# Changes to a minibinder against a Drosophila MD-2-related protein

The target is the MD-2-related lipid-recognition domain-containing protein from Drosophila.

Target sequence: MYLAWLVFVILLPDWSAGAEPKIVYKATNIECIGNPKRAVNLSCIIKAINWNKAVAQMDCDLVVPLRNFSIQLEVFKKGYSNQYHPFLVNVTFNACDILAKRSFLPYGTIMWRTVKEFSNVNHPCPIENHLYARNLSIDENMLPVLPLGIYMFSLRITDVSPKGLSEYVGVIKFYFQAMEMIRIKKNIN

Starting binder: SADVAYVRAMIEEFEEQIEELEDEKDYVKEHDPDDEEKIDEINGDINLLEQLHSNHEQYLAEQ

The predicted pose of the binder on its target:
Amino acid sequence: MYLAWLVFVILLPDWSAGAEPKIVYKATNIECIGNPKRAVNLSCIIKAINWNKAVAQMDCDLVVPLRNFSIQLEVFKKGYSNQYHPFLVNVTFNACDILAKRSFLPYGTIMWRTVKEFSNVNHPCPIENHLYARNLSIDENMLPVLPLGIYMFSLRITDVSPKGLSEYVGVIKFYFQAMEMIRIKKNIN
Amino acid sequence: SADVAYVRAMIEEFEEQIEELEDEKDYVKEHDPDDEEKIDEINGDINLLEQLHSNHEQYLAEQ
């Protein structure tokens, strides 16, 4: 009894409230759309690495440097109608503030970690010339815990003129699924 | 229903963070009132949290 109790305690799963199964984020697609006056030579590709992992490769050439620009992040979740609907997040923030490390709040922090690790957009504004991202992936440490489902993140990029005029630069749509980790068990004779 | 519990917890978290930032802003205004850059940073963070808070409250109202 005492020995069985010790073995039972050692083998117990983590009893943290909320999430015994691990949630993973599988990238499924990426779309990049640019204003031809601002961003050209766009390439946005998802490459499958294996069943559970994909990485993105992204390229563009900025026609004009981005000295001050904003990002509107909208989150969409696929509903029962197989249509994407707005879900919880529609925020706008200054990207140059994020790149200057002036803010570390939720989605700004996620954006900074992503661009720092995977891209050459890893320095303060101005951002100019050829921009690229390599081997971009999402893991469970980059997003807050999300309900299970299929998601699309829309990042609309707008240049903010000193004269108060704004100009659309482009939009990145990143698609992924929040799902429980799949455990592969060895067959037993 | 599990989404509702998640959203309520996030709203409480946003409210707590906004309160802390408002207190920090008051401290800066009292001790370093000419530090406009720091006040602007705090206001930016509050604005982001207020947008998130509003989005989550709207979700609850639609349930």

All structures and outcomes here are computational: a prediction, not a laboratory measurement, decides how each change is judged.

## Helix 2 along target residues 88–92

Step 1 makes L48→V + Q51→F in the starting binder, the initial baseline, and is predicted to bind much more weakly. In binder helix 2, L48 lies against target V91 and L105, while Q51 touches target V91 and hydrogen-bonds to the T92 backbone. The variant cannot be placed reliably, but valine's shorter reach and phenylalanine's lack of a polar group are plausible costs.

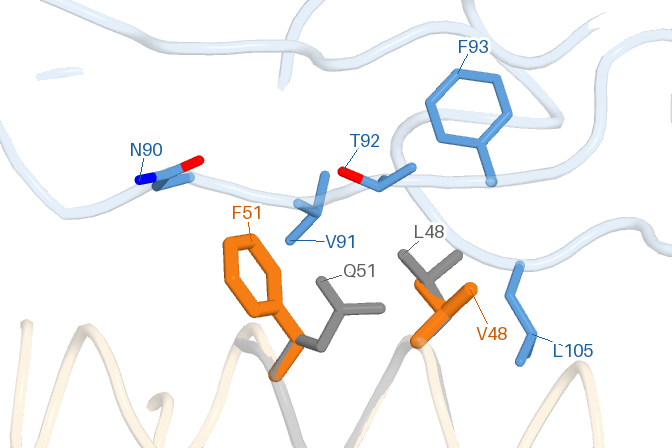
L48→V + Q51→F overlaid on the earlier pose near target V91, T92 and L105, with old side chains gray, new ones orange and target residues blue. Throughout, dashed lines are the polar contacts of just the one model drawn; the text counts only contacts that most of the models share.

Step 2, L49→W + Q51→N, comes out behind in the prediction. Binder L49 has no steady contact to lose, whereas asparagine at 51 may be too short to reach the backbone of target T92. The new binding position is uncertain, so this remains an inference.

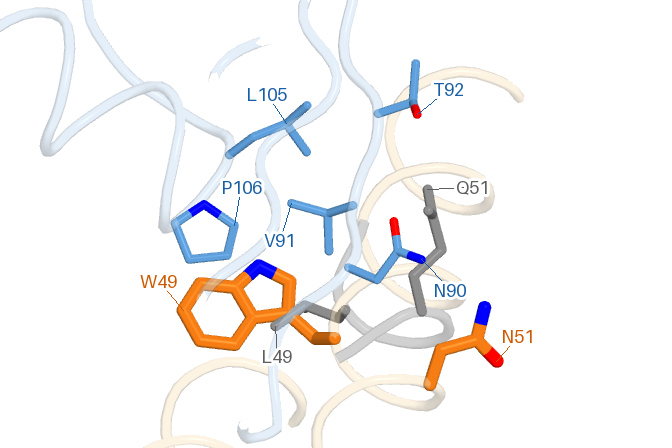
L49→W + Q51→N near target V91, T92, L105 and P106.

With L21→V + N55→D in step 3, the modelled interaction gets far weaker. Binder L21, in helix 1, has no consistent partner, but N55 rests on target L88, V89 and N90 and bonds to the N90 backbone. No dependable pose emerges. Aspartate cannot donate a hydrogen bond as an amide can, which may matter here.

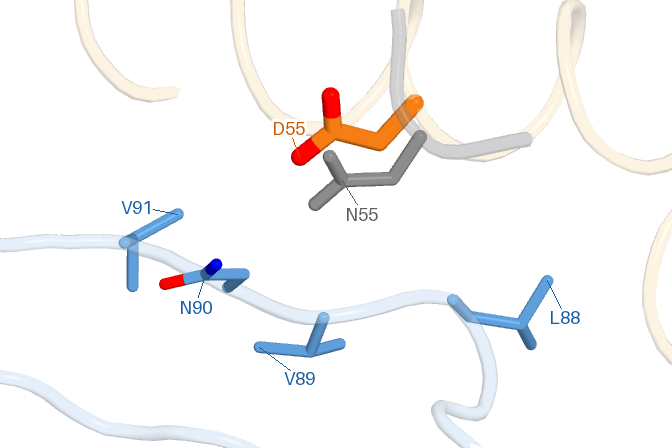
N55→D beside target L88, V89 and N90.

## Helix 1 and the contacts around target residues 97–105

Step 4, Y6→F + Q51→N, is predicted to diminish binding. In helix 1, binder Y6 touches target L88 and V145 and bonds to the V145 backbone. Removing its hydroxyl while shortening Q51 could cost two backbone hydrogen bonds, although the variant's placement is too uncertain to confirm this.

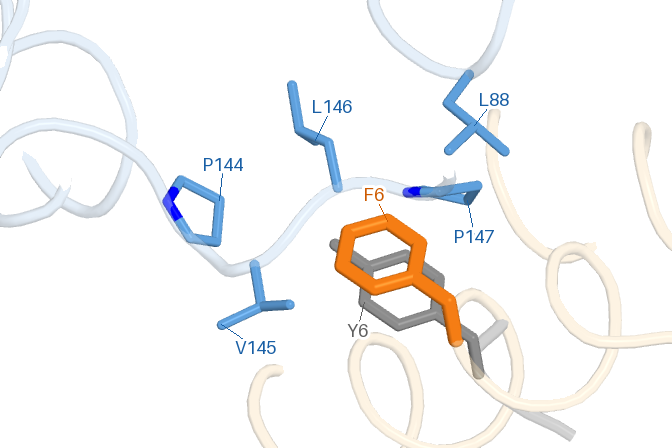
Y6→F near target L88, V145 and P147.

In step 5, D45→R + L49→K is predicted to be deleterious. Binder D45, in helix 2, bonds to target S103 and leans on L105; binder L49 has no steady partner. The new contacts are unresolved, but two added positive charges may be unwelcome near the loop carrying target R102.

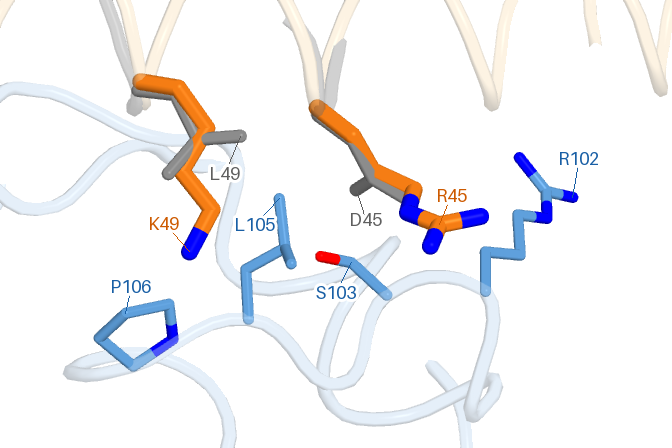
D45→R + L49→K overlaid on the earlier pose near target R102, S103 and L105.

Step 6 pairs D45→S + Q51→E and is predicted to bind more weakly. It alters the side chains that bond to target S103 and the T92 backbone, and yields no trustworthy arrangement. Glutamate keeps glutamine's length but loses its hydrogen-bond donor and would bring charge beside the nonpolar target V91.

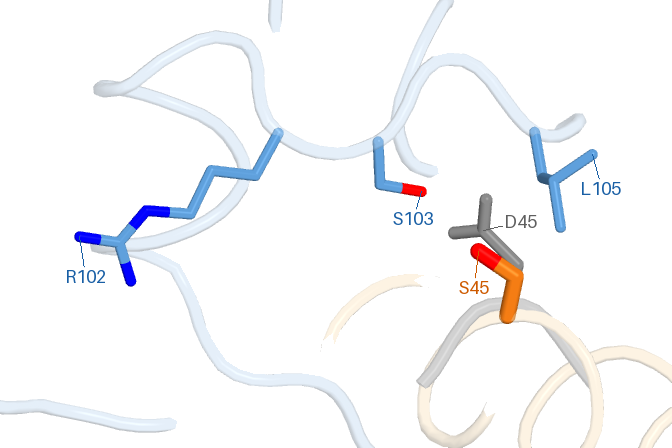
D45→S overlaid on the earlier pose beside target R102, S103 and L105.

D3→I + V7→S, step 7, falls far behind in the prediction. In helix 1 of the baseline, D3 forms a salt bridge with target K77 and V7 sits against target L88. Isoleucine cannot pair with a charge, and serine offers little nonpolar surface. Either loss could matter, and the variant has no clear pose to inspect.

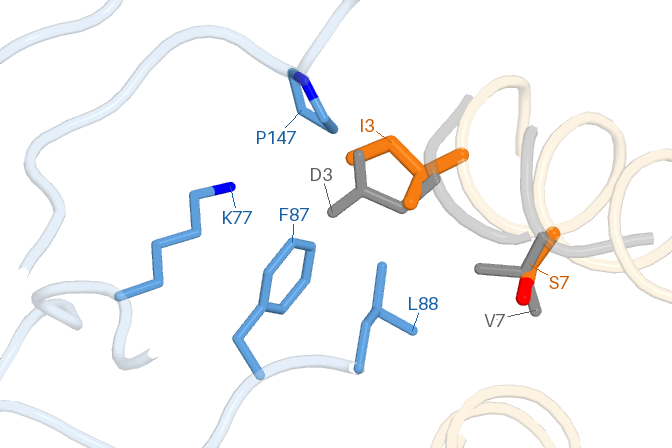
D3→I + V7→S overlaid on the earlier pose near target K77, F87, L88 and P147.

Step 8, D40→H + D45→S, is predicted to boost binding. Binder D40, in helix 2, has no steady contact, whereas H40 touches and hydrogen-bonds to D97 in a target helix. Binder S45 keeps the contact with target L105 but loses the S103 bond. Replacing an acid with a partner for target D97 plausibly outweighs that loss, though neither change is tested alone. Both enter the baseline, the first departures from the starting sequence.

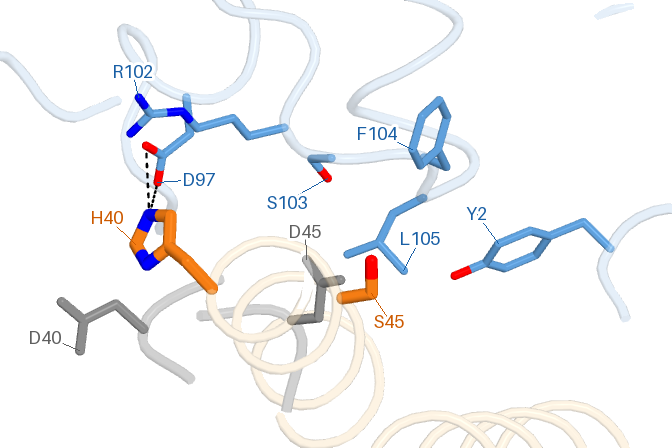
D40→H + D45→S with target D97, S103 and L105.

## Helix 2 from target N90 to R102

For step 9, Q17→E + N55→Q, the modelled interaction gets weaker. Binder position 17, in helix 1, loses a faint touch with target W5. Q55 retains the bond to the target N90 backbone but no longer lies against L88 or V89, and binder Q51 loses its contacts with target V91 and T92. The longer amide may disturb the fit along this strand.

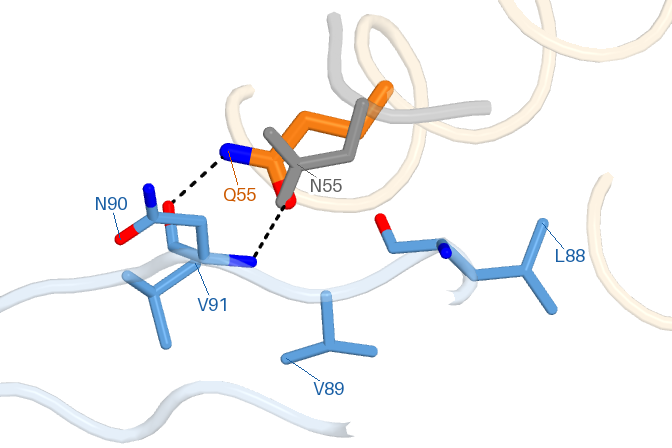
N55→Q beside target L88, V89, N90 and V91.

Step 10, E41→G + S45→D, comes out ahead in the prediction. Binder E41 rests against target R102, which G41 only grazes. The restored D45 bonds to target S103 and the F104 backbone, and fits against S103 and L105. Elsewhere, binder K38 meets target F104 and binder H56 bonds to the target L88 backbone. Glycine may leave room for the loop to settle around aspartate, but their contributions cannot be separated. Both changes are carried forward.

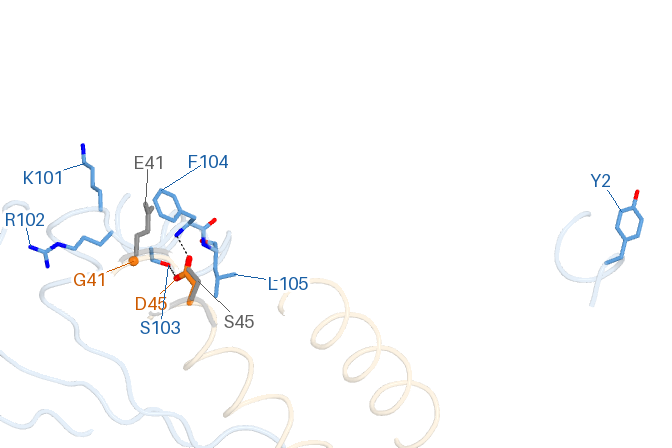
E41→G + S45→D with target R102, S103, F104 and L105.

E37→R + L52→P in step 11 is predicted to be strongly deleterious. Binder E37 forms a salt bridge with target R102, and binder L52 covers target V89 and V91. The variant finds no reliable placement. Arginine would turn attraction into repulsion, and proline probably distorts helix 2 while removing a hydrophobic contact.

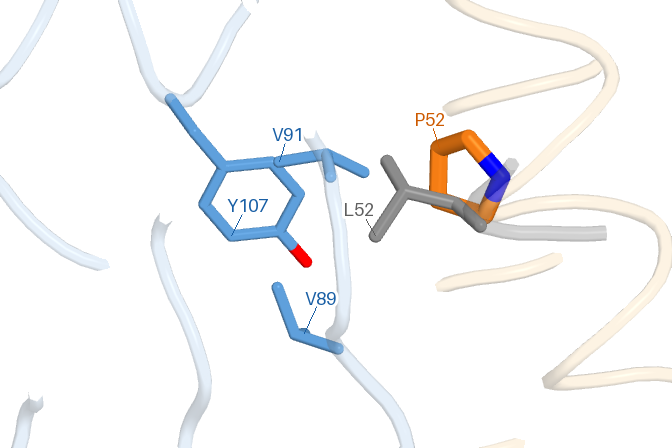
L52→P near target V89, V91 and Y107.

## Around target F87, L88 and D97

Step 12 introduces D3→M + H56→F and is predicted to bind more tightly. Binder M3 trades the salt bridge to target K77 for contact with F87 and P147. In helix 2, F56 stays against target L88 without histidine's backbone bond. Binder Y6 also loses its contacts with target L88, V145 and P147. Nonpolar coverage of this hydrophobic patch seems worth more than the lost interactions, and both changes join the baseline.

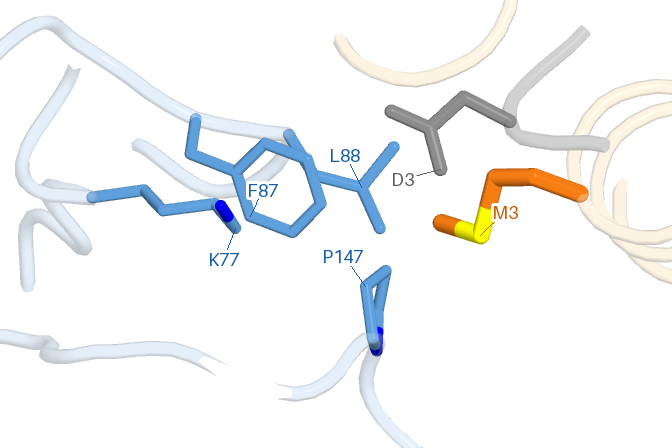
D3→M with target K77, F87, L88 and P147.

In step 13, Y6→F + F56→D makes the modelled interaction much weaker. Binder Y6 now only brushes target P144, and F6 has no steady partner. D56 scarcely reaches target L88, and binder K38 leaves target F104, although binder N55 gains contact with target L88. Putting a small acid where a ring covered leucine is the likelier cost, but it is not isolated.

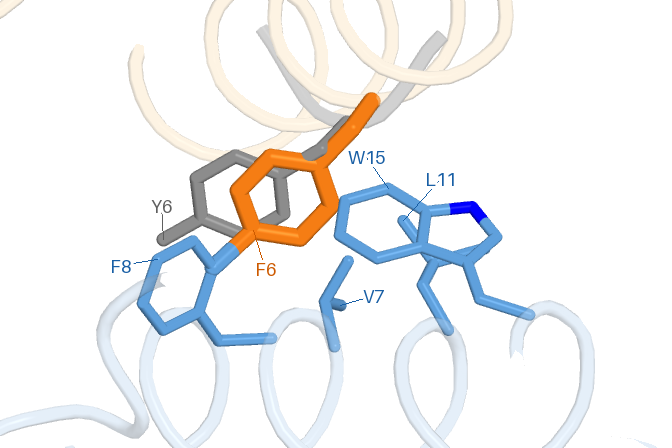
Y6→F with target V7, F8, L11 and W15, the old binder overlaid on the new pose.

Step 14, Q17→W + H40→R, is predicted to be neutral, so the baseline stands. Binder Q17 grazes target L105, whereas W17 lies against target W5 and Y107. R40 replaces the hydrogen bond to target D97 with a salt bridge, but also presses close to the positive target R102. That repulsion may cancel the added contacts.

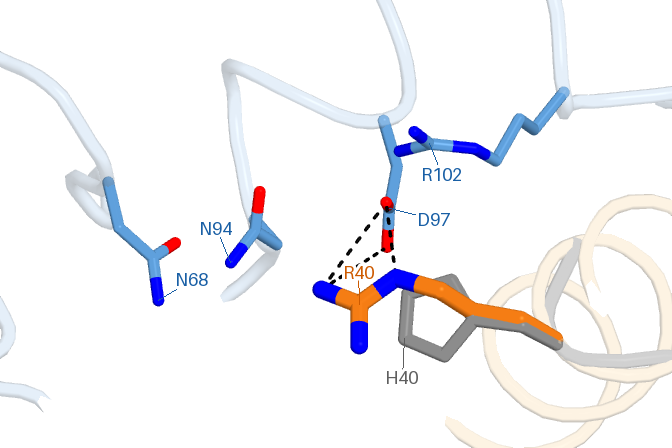
H40→R near target N94, D97 and R102, the old binder overlaid on the new pose.

Weaker binding is predicted for step 15, F56→W + Y59→S. Binder W56 keeps the contact with target L88 and adds a bond to its backbone. Near the end of helix 2, Y59 also rests on that leucine, which S59 hardly reaches. Losing this second ring may cost more than the new bond returns.

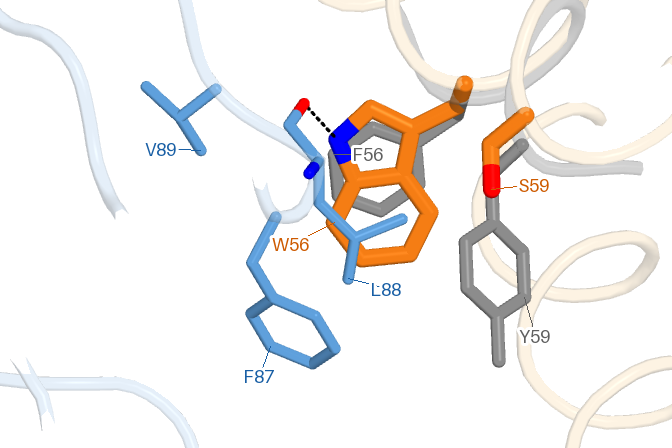
F56→W + Y59→S beside target F87, L88 and V89.

## The target loops at F104 and L88

Step 16, K38→Q + D45→Y, is predicted to diminish binding sharply. Binder Q38 loses lysine's contact with target F104. Y45 spreads across target R102 to L105 and bonds to the R102 backbone, while binder L48 gains target F93. However, aspartate's bonds to target S103 and F104 are gone, suggesting that broad contact is a poor substitute for a compact polar fit.

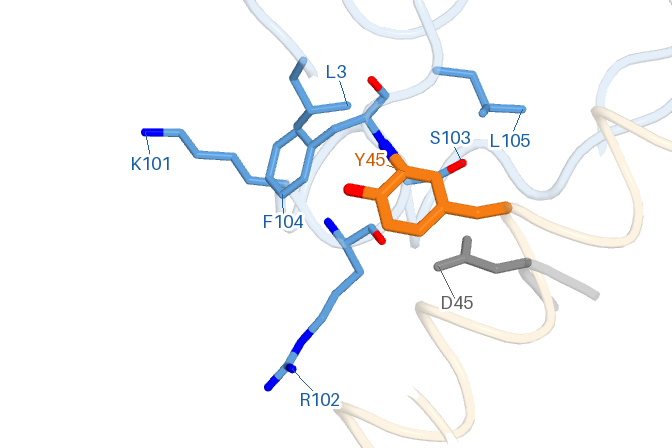
D45→Y with target R102, S103, F104 and L105.

The prediction puts step 17, M3→D + D45→S, behind the baseline. Binder D3 regains the salt bridge to target K77 and keeps P147, but loses F87. S45 touches target F104 and keeps its backbone bond, but gives up S103 and L105. Helix 1 gains contacts through Y6, V7 and L21, while binder K38 and L49 lose target F104 and L105, respectively. Serine is tolerated alongside H40 in step 8, yet aspartate appears to hold this loop more fully; the loss of methionine may contribute too.

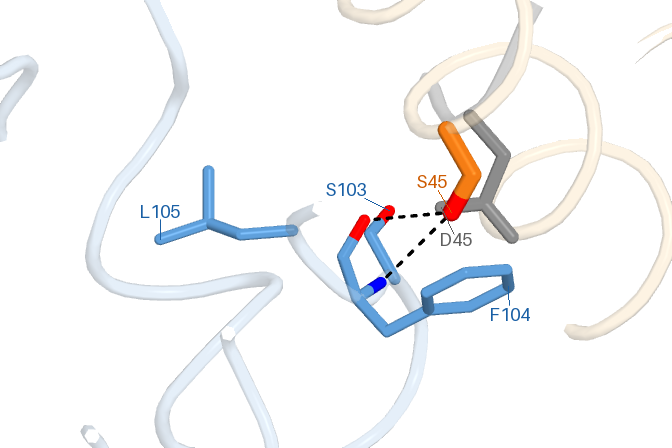
D45→S beside target S103, F104 and L105.

Step 18, F56→V + Y59→F, is predicted to be deleterious. Binder F59 preserves tyrosine's contact with target L88, but V56 only skims it. Although binder N55 now touches that leucine too, the smaller side chain at 56 probably leaves it less well covered.

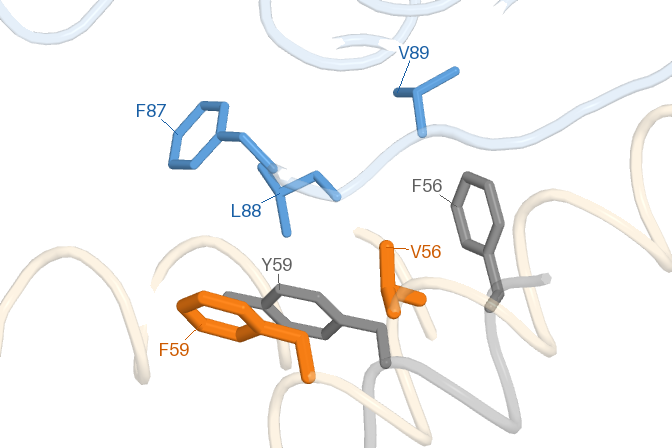
F56→V + Y59→F near target F87, L88 and V89.

## The whole interface

The best design is the baseline set in step 12. It carries D3→M + D40→H + E41→G + H56→F relative to the start, is predicted to bind far more tightly, and has a confidently modelled interface.

Final binder: SAMVAYVRAMIEEFEEQIEELEDEKDYVKEHDPDDEEKIHGINGDINLLEQLHSNFEQYLAEQ

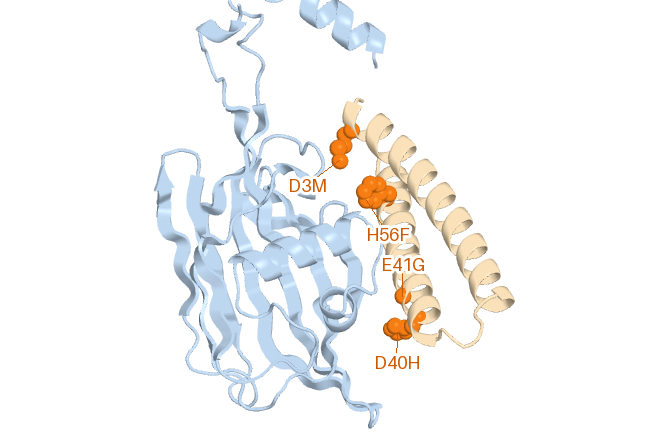
The final complex, with the target pale blue, the binder pale orange and side chains that differ from the start as orange spheres.

The predictions favor a binder whose helix 2 carries most of the interface, though paired changes make each position's preference an inference. At the center, binder leucines 48, 49 and 52 cover target V89, V91, L105 and Y107. Beside them, binder Q51 and N55 offer amides of suitable length to the backbone of target T92 and N90. The hydrophobic patch of target F87, L88 and P147 favors methionine at binder position 3 and aromatic rings at 56 and 59.

At the other end, the favored contacts are more polar. Binder D45 bonds to target S103 and F104, binder H40 to target D97, and binder E37 pairs with target R102. Binder K38 lies against target F104, and glycine is accommodated at 41.

The predictions argue against proline within helix 2, resized or acidic replacements for the two amides, and small side chains facing target L88. They also disfavor bulky residues at binder position 45 and show no reward for added positive charge near target R102.